Nanobody binding to an Oscillospiraceae single-stranded DNA-binding protein

A tryptophan on a β-strand marks this site on the single-stranded DNA-binding protein of Oscillospiraceae. The surrounding strands and loops offer valines, threonines and charged side chains, mostly basic. The binder is a nanobody (VHH). All structures and shifts in binding here come from prediction, not measurement.

Target sequence: MLNVSVLMGRMVSDPELKHTPKGVAVSTFSIAVDRDYKKEGQSRETDFLDVVCWRHNAEYACKYFRKGQLIAVKGSIQTRTYTDTNGDKRKAVEIVAGDVYAASFPKKDTEKANAEQ

Starting nanobody: QVQLVESGGGSAQPGGSLRLSCAVSGSSFFIMEMGWFRQAPGKQRELVARIRNIGNEINYADSVKGRFTISRDNGWNTVYLQSNSLKPEDSAVYYCNVVTISEETGRFGDYWGQGTQVTVSS

Backbone model:
Amino acid sequence: MLNVSVLMGRMVSDPELKHTPKGVAVSTFSIAVDRDYKKEGQSRETDFLDVVCWRHNAEYACKYFRKGQLIAVKGSIQTRTYTDTNGDKRKAVEIVAGDVYAASFPKKDTEKANAEQ
Amino acid sequence: QVQLVESGGGSAQPGGSLRLSCAVSGSSFFIMEMGWFRQAPGKQRELVARIRNIGNEINYADSVKGRFTISRDNGWNTVYLQSNSLKPEDSAVYYCNVVTISEETGRFGDYWGQGTQVTVSS
């Protein structure tokens, strides 16, 4: 069924490249997405979203993305339940990336990443 | 197919220590989280400690902070729970829990060990 998310946000940390036992590349990281609206006298609210990248997207992200870089993600929203430290059932939400893009332009890194994508 | 094998349970004196281990095997998955839960008779299963792959974030239940330490090997094949300064209230069946994402389907999996008994004499 239709499940599409398009997001733009900043990398919370440098991504790490990892592999499944069969050697499939994977990377997980968080992005910070500021809300468009800020009331006068209040801090801008930020959503932190967890992203899973596979294969080419994982390799690309780990080669070219760094903490603080603005990126874009097109993917699907997946949920799971977990139990928190207080014993309460909570919902975790992850974005499974289909495509990832550099959205900010530090001259060398962005030009190299775009050329290789 | 993810498989979990727990070990290291048993009996301890108050103030003693035990080290629990959980070996994770299988293929075609990536580990999102590993953790330890426990369940005493007549009580709900409660989270003891977890470690997330993202940022290596670690969380502990308040009841075990400073006494228990969760760790893992570099390859995410084994998660440990070093349980120090044990109290009779720590007596429970301890379960390993692993959350995965499948490389084949992209779906999350939630897997549990068979449980290992920890008994701290009163």

Numbering runs sequentially along each chain, without an antibody scheme. Every change is made in the binder, starting from the incumbent, the best design so far.

Variant 1. F29→Y adds a hydroxyl to a CDR1 ring that grazes target T20 and P21. When it is introduced, predicted binding improves. Y29 rests against target P21, suggesting better contact between the aromatic and proline rings. This variant becomes the incumbent.

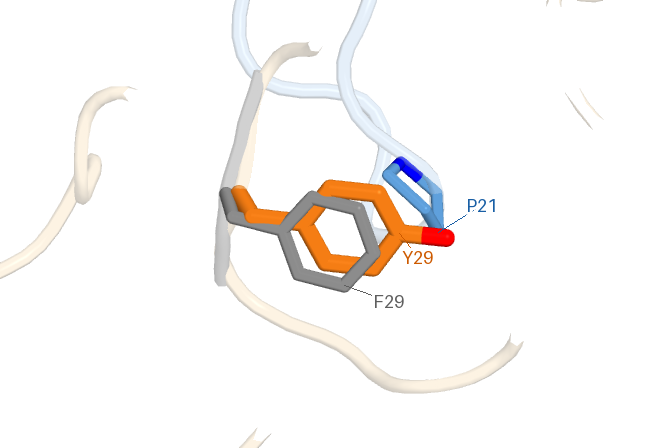
F29→Y beside target P21, with the old side chain gray, the new one orange and the target blue. Only one of the repeated predictions is pictured each time, with dashes for its possible hydrogen bonds; the discussion ignores those that don't recur across predictions.

Variant 2. S27→K lengthens a CDR1 residue that lies against target K22. Predicted affinity is essentially unchanged. The new lysine keeps that contact, perhaps because flexible side chains can hold like charges apart. The binder retains S27.

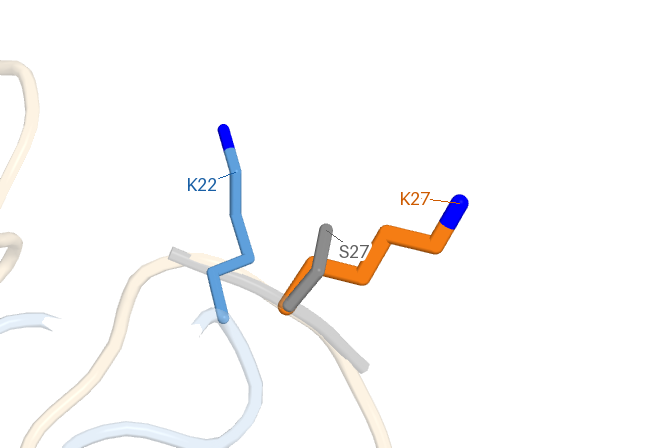
S27→K beside target K22.

Variant 3. N56→D puts a charge at a CDR2 position with no lasting target contact. The modelled grip neither tightens nor loosens. D56 also stays clear of the target, and binder R50 loses its packing against target Y82 at no apparent cost. The incumbent stands.

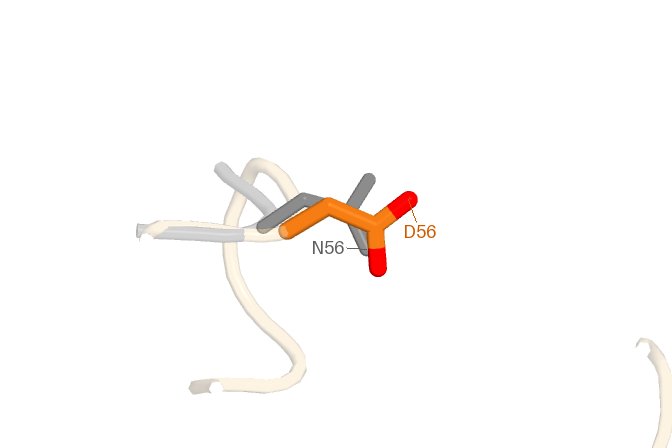
N56→D, with no target residue near enough to draw.

Variant 4. R50→D in CDR2 comes with R107→G in CDR3. R50 lies against target Y82 and hydrogen-bonds to the backbone of target T83, while R107 only brushes target Q78. Our model suggests that the pair severely hinders recognition. No reliable binding arrangement emerges, and both are dropped. Losing the reach of R50 is a plausible cause, but neither change is tested alone.

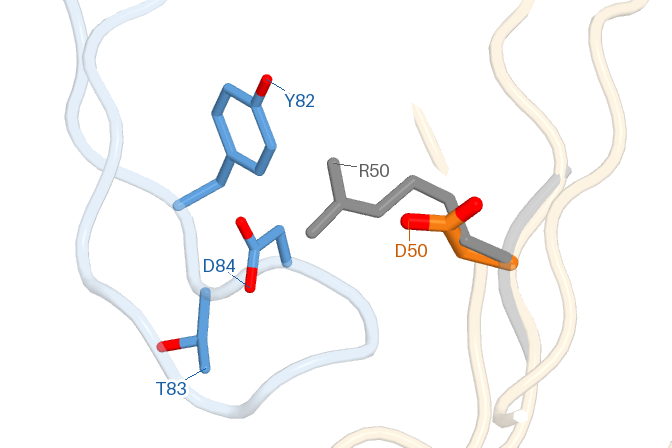
R50→D with target Y82, T83 and D84.

Variant 5. F30→L in CDR1 accompanies G106→I in CDR3. F30 nestles among target K18, V26, T28 and W54, and G106 makes a backbone hydrogen bond to target Q78. Compared with the incumbent, the variant is predicted to bind far more weakly. Its placement is uncertain, and it is discarded. Leucine may cover the patch less well than a ring, though the isoleucine could also contribute.

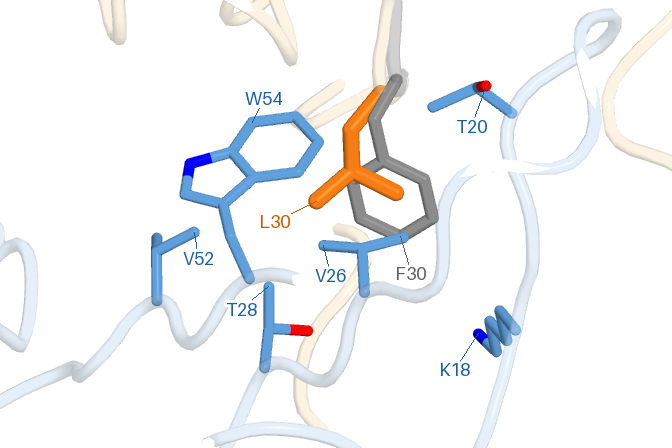
F30→L with target K18, V26, T28 and W54.

Variant 6. S102→I enlarges a CDR3 residue that just reaches target W54. Against the incumbent, the variant loses heavily on predicted affinity. It has no dependable modelled complex, and S102 stays. So slight an original contact does not explain the loss, though a branched side chain might distort the loop.

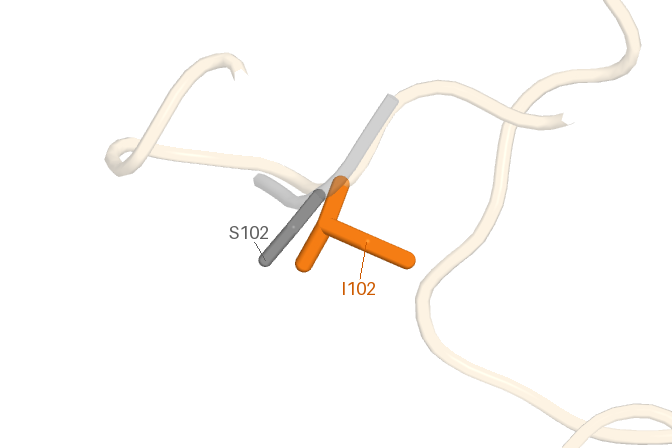
S102→I, with no target residue near enough to draw.

Variant 7. F108→V removes a CDR3 ring lying across target Q78, R80 and E94. With valine in place, predicted binding declines sharply. The binder cannot be placed with confidence, probably because valine is too short to span those long side chains. F108 stays.

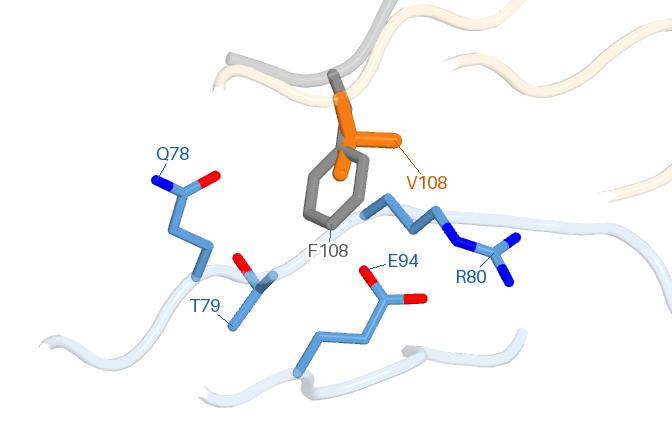
F108→V with target Q78, T79, R80 and E94.

Variant 8. I54→T alters a CDR2 residue touching target T28, F29 and D50. Predicted affinity after the change is reduced. The new contacts are uncertain, but the smaller, polar threonine presumably buries less of the strand surface. I54 is kept.

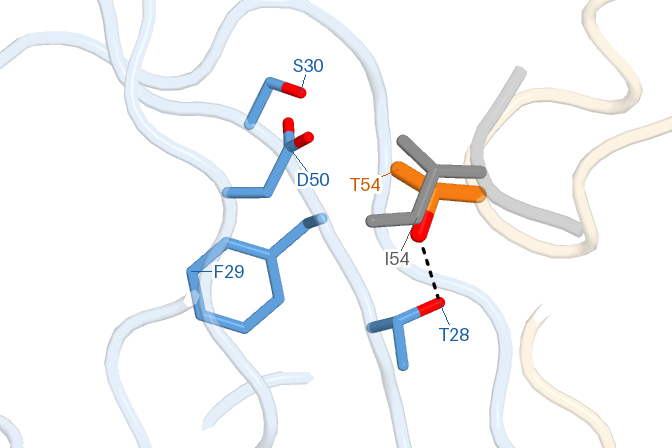
I54→T with target T28, F29, S30 and D50.

Variant 9. F30→S removes the ring that meets target K18, V26, T28 and W54. The modelled grip loosens greatly. No convincing complex results, and F30 stays. With nothing else changed, the loss likely reflects serine's inability to fill the space the ring occupies.

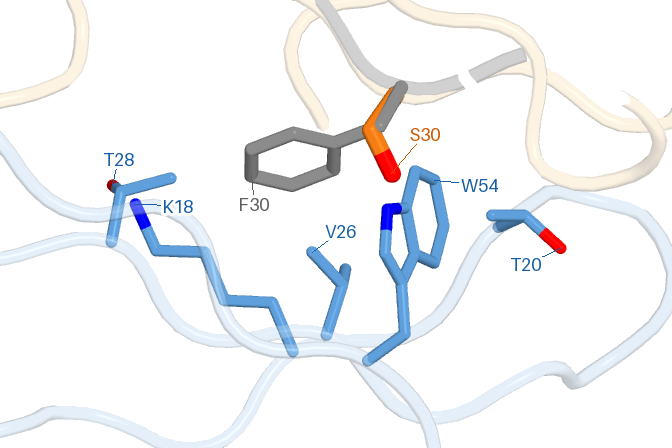
F30→S with target K18, V26, T28 and W54.

Variant 10. Y29→K replaces the ring against target P21, and V99→M lengthens a CDR3 residue against target R80. Our model suggests that the pair hinders recognition. M99 still meets target R80, but K29 only skims target P21. Nearby contacts rearrange, with binder M32 leaving target V52 and binder F30 trading target T28 for T20. Losing the tyrosine may be responsible, though methionine cannot be excluded. Neither change is kept.

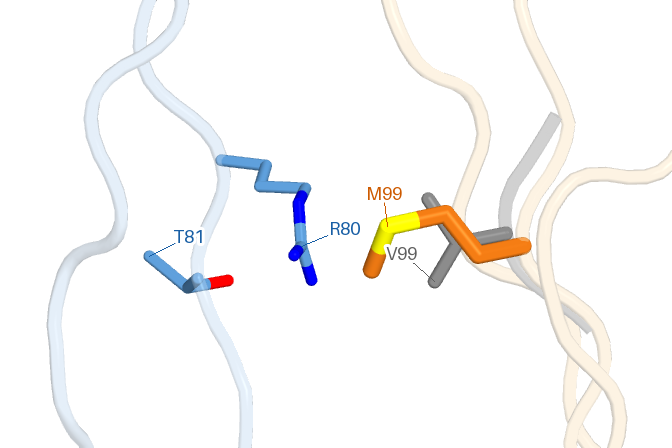
V99→M with target R80 and T81.

Variant 11. E103→W and G106→L both alter CDR3. E103 hydrogen-bonds to target T20, lies against target V24 and W54, and makes a backbone hydrogen bond to target R55, as G106 does to target Q78. The variant is expected to bind much more weakly than the incumbent. Its position on the target is unresolved, and it is set aside. Bulky hydrophobic groups may suit this basic neighbourhood poorly, but their effects cannot be separated.

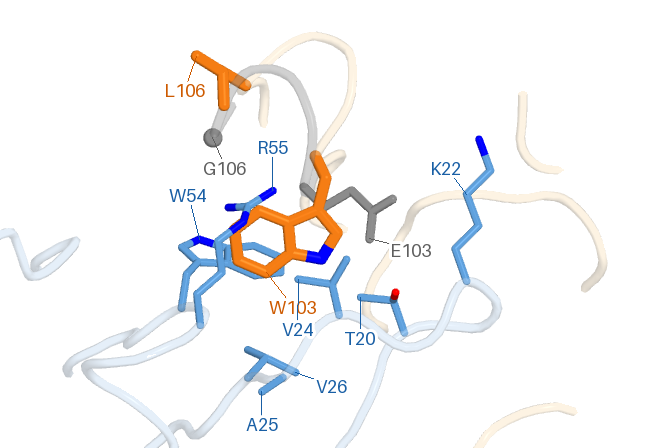
E103→W and G106→L with target T20, K22, V24, W54 and R55.

Variant 12. E103→D shortens the same acid beside target T20, V24, W54 and R55. Against the incumbent, this variant wins on predicted affinity. D103 preserves those contacts and adds a salt bridge to target K22, whose backbone also gains a hydrogen bond with that of binder S27. The shorter side chain seems to position its charge better for the lysine. D103 is carried forward.

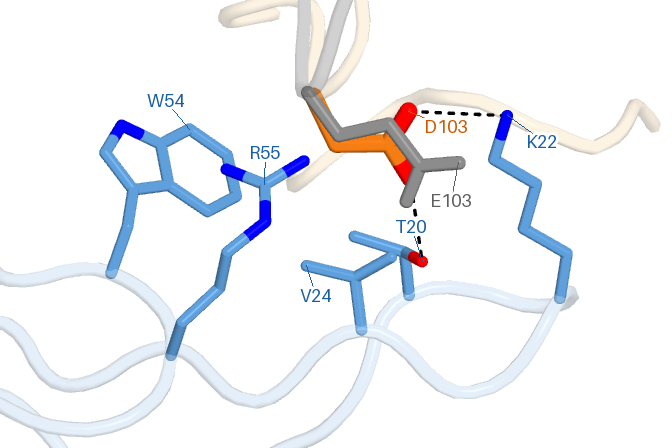
E103→D with target T20, K22, V24, W54 and R55.

Variant 13. G109→Y adds a ring at a CDR3 position without steady target contact. When it enters the incumbent, predicted binding holds steady. The tyrosine finds no partner, which probably explains the tie, although binder M32 slips off target E94. G109 remains.

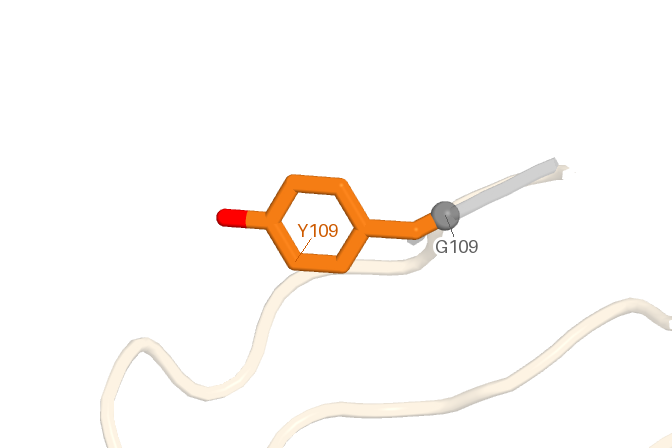
G109→Y, with no target residue near enough to draw.

Variant 14. F30→Y and E33→R both lie in CDR1. F30 now contacts target K18, V26 and T28, and E33 forms a salt bridge with target R80. Predicted affinity is greatly reduced. No trustworthy pose is found, and both changes are dropped. An arginine facing target R80 would be expected to repel it, but the added hydroxyl may also matter.

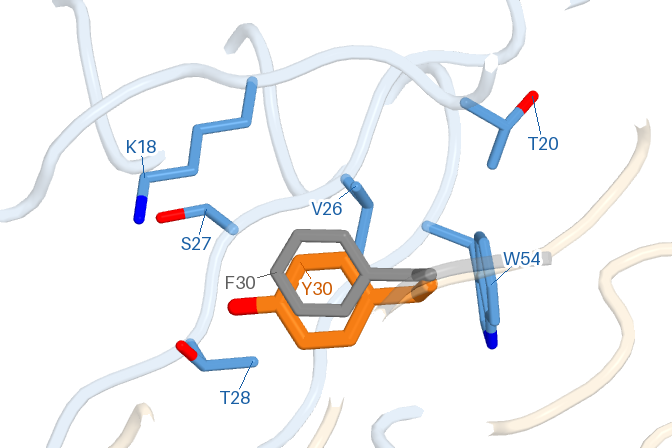
F30→Y with target K18, V26, T28 and W54.

Variant 15. N59→T changes a CDR2 residue in glancing contact with target T85. The computed grip is neither tighter nor looser. Threonine makes the same faint contact, suggesting a peripheral position. N59 stays.

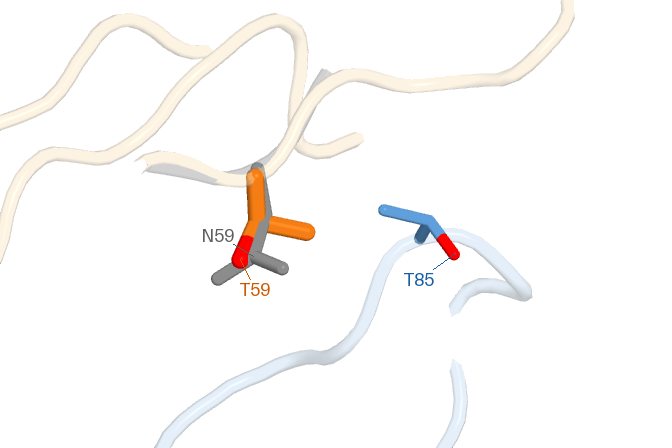
N59→T beside target T85.

Variant 16. F30→I puts a branched aliphatic group where the ring meets target K18, V26 and T28. Our model suggests that this strongly hinders recognition. I30 contacts target H19, T20 and V26 instead, and target E94 loses both its contact with binder M32 and its salt bridge with binder R52. Gains elsewhere, including a hydrogen bond from binder N53 to target T28, do not compensate. Hydrophobicity alone appears insufficient, and F30 is retained.

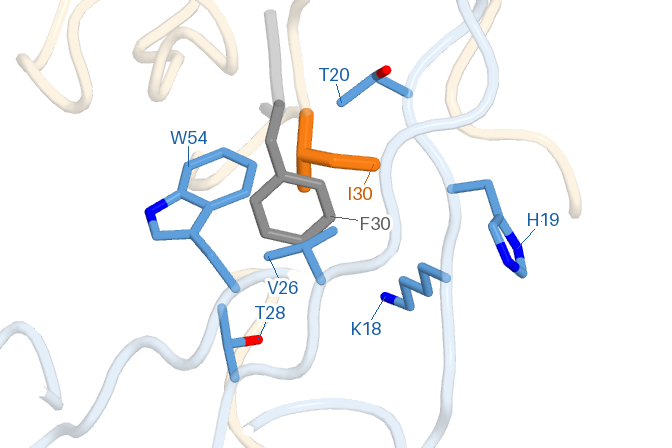
F30→I with target K18, H19, T20, V26 and T28.

Variant 17. I54→Y enlarges the CDR2 residue against target T28 and D50, while I101→A trims a CDR3 residue against target W54. Set beside the incumbent, the variant is predicted to bind far more weakly. It settles into no clear orientation and is discarded. Crowding by tyrosine, lost cover over the tryptophan, or both could be responsible.

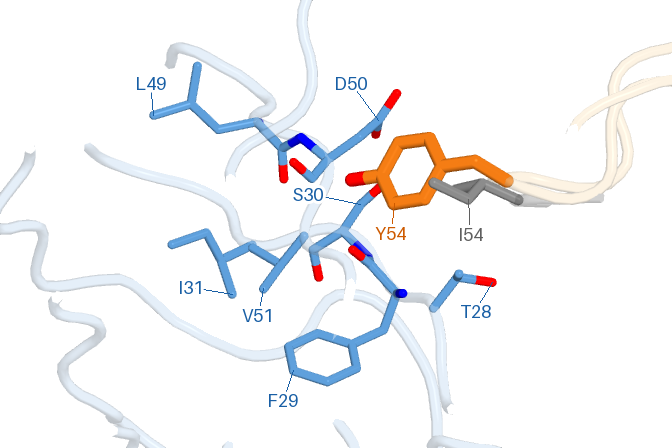
I54→Y with target T28, F29, S30 and D50.

Variant 18. M34→A trims a CDR1 residue with no stable target contact, and G106→E adds an acid where the backbone hydrogen-bonds to target Q78. Against the incumbent, the variant wins on predicted affinity. E106 keeps that bond, lies against target W54 and V96, and forms a salt bridge with target R55. Binder I101 gains contact with target V52, while binder R50 leaves target Y82. A34 stays off the target, so the glutamate is the likelier contributor, although no variant isolates it. Both changes are kept.

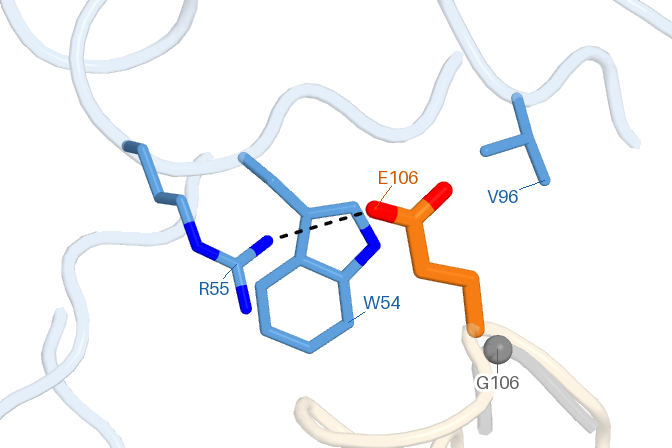
G106→E with target W54, R55 and V96.

Variant 19. Y29→N removes the ring against target P21, and F30→W enlarges the one against target K18, V26 and T28. When both are introduced, predicted binding declines steeply. N29 hardly reaches target P21, and W30 keeps the old partners while adding target T20. The binder shifts, and its S27 and S28 lose their hydrogen bonds to target K22. Either change might unseat CDR1, and neither is kept.

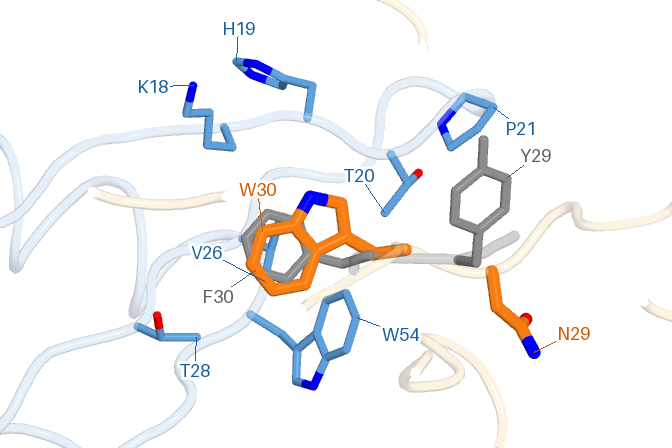
Y29→N and F30→W with target K18, T20, P21, V26 and T28.

The best design overall is variant 18, carrying F29→Y, M34→A, E103→D and G106→E. It is predicted to bind far better than the starting nanobody, with a confidently modelled interface.

Final nanobody: QVQLVESGGGSAQPGGSLRLSCAVSGSSYFIMEAGWFRQAPGKQRELVARIRNIGNEINYADSVKGRFTISRDNGWNTVYLQSNSLKPEDSAVYYCNVVTISDETERFGDYWGQGTQVTVSS

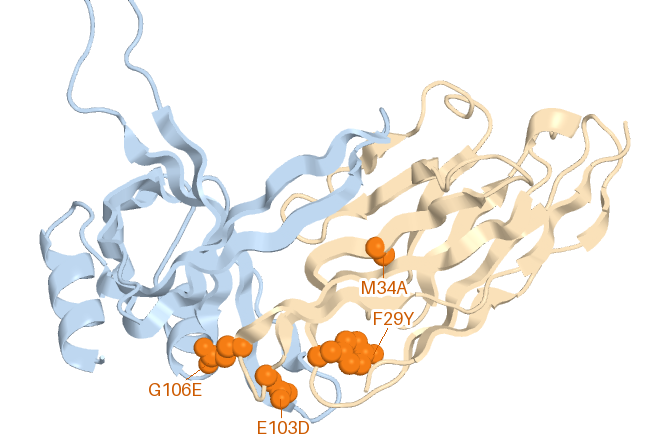
The final complex, with the target pale blue, the binder pale orange and side chains that differ from the start as orange spheres.

The predictions favor a binder that lays rings on the target's strands and brings acids to its basic residues. Binder F30 belongs over target K18, V26 and T28, and binder F108 across target Q78, R80 and E94. Tyrosine at binder position 29 suits target P21. Isoleucine is preferred to threonine at binder position 54, and binder I101 covers target V52 and W54. Among the binder's acids, D103 and E104 pair with target K22, E106 with target R55, and E33 with target R80.

The predictions argue against serine or isoleucine at binder position 30, valine at 108 and isoleucine at 102. Reversing the charge of binder E33 or R50, or placing large hydrophobic groups at binder positions 103 and 106, also looks unfavorable, though only on the evidence of paired changes. The changes tried at binder positions 27, 56, 59 and 109 make little predicted difference.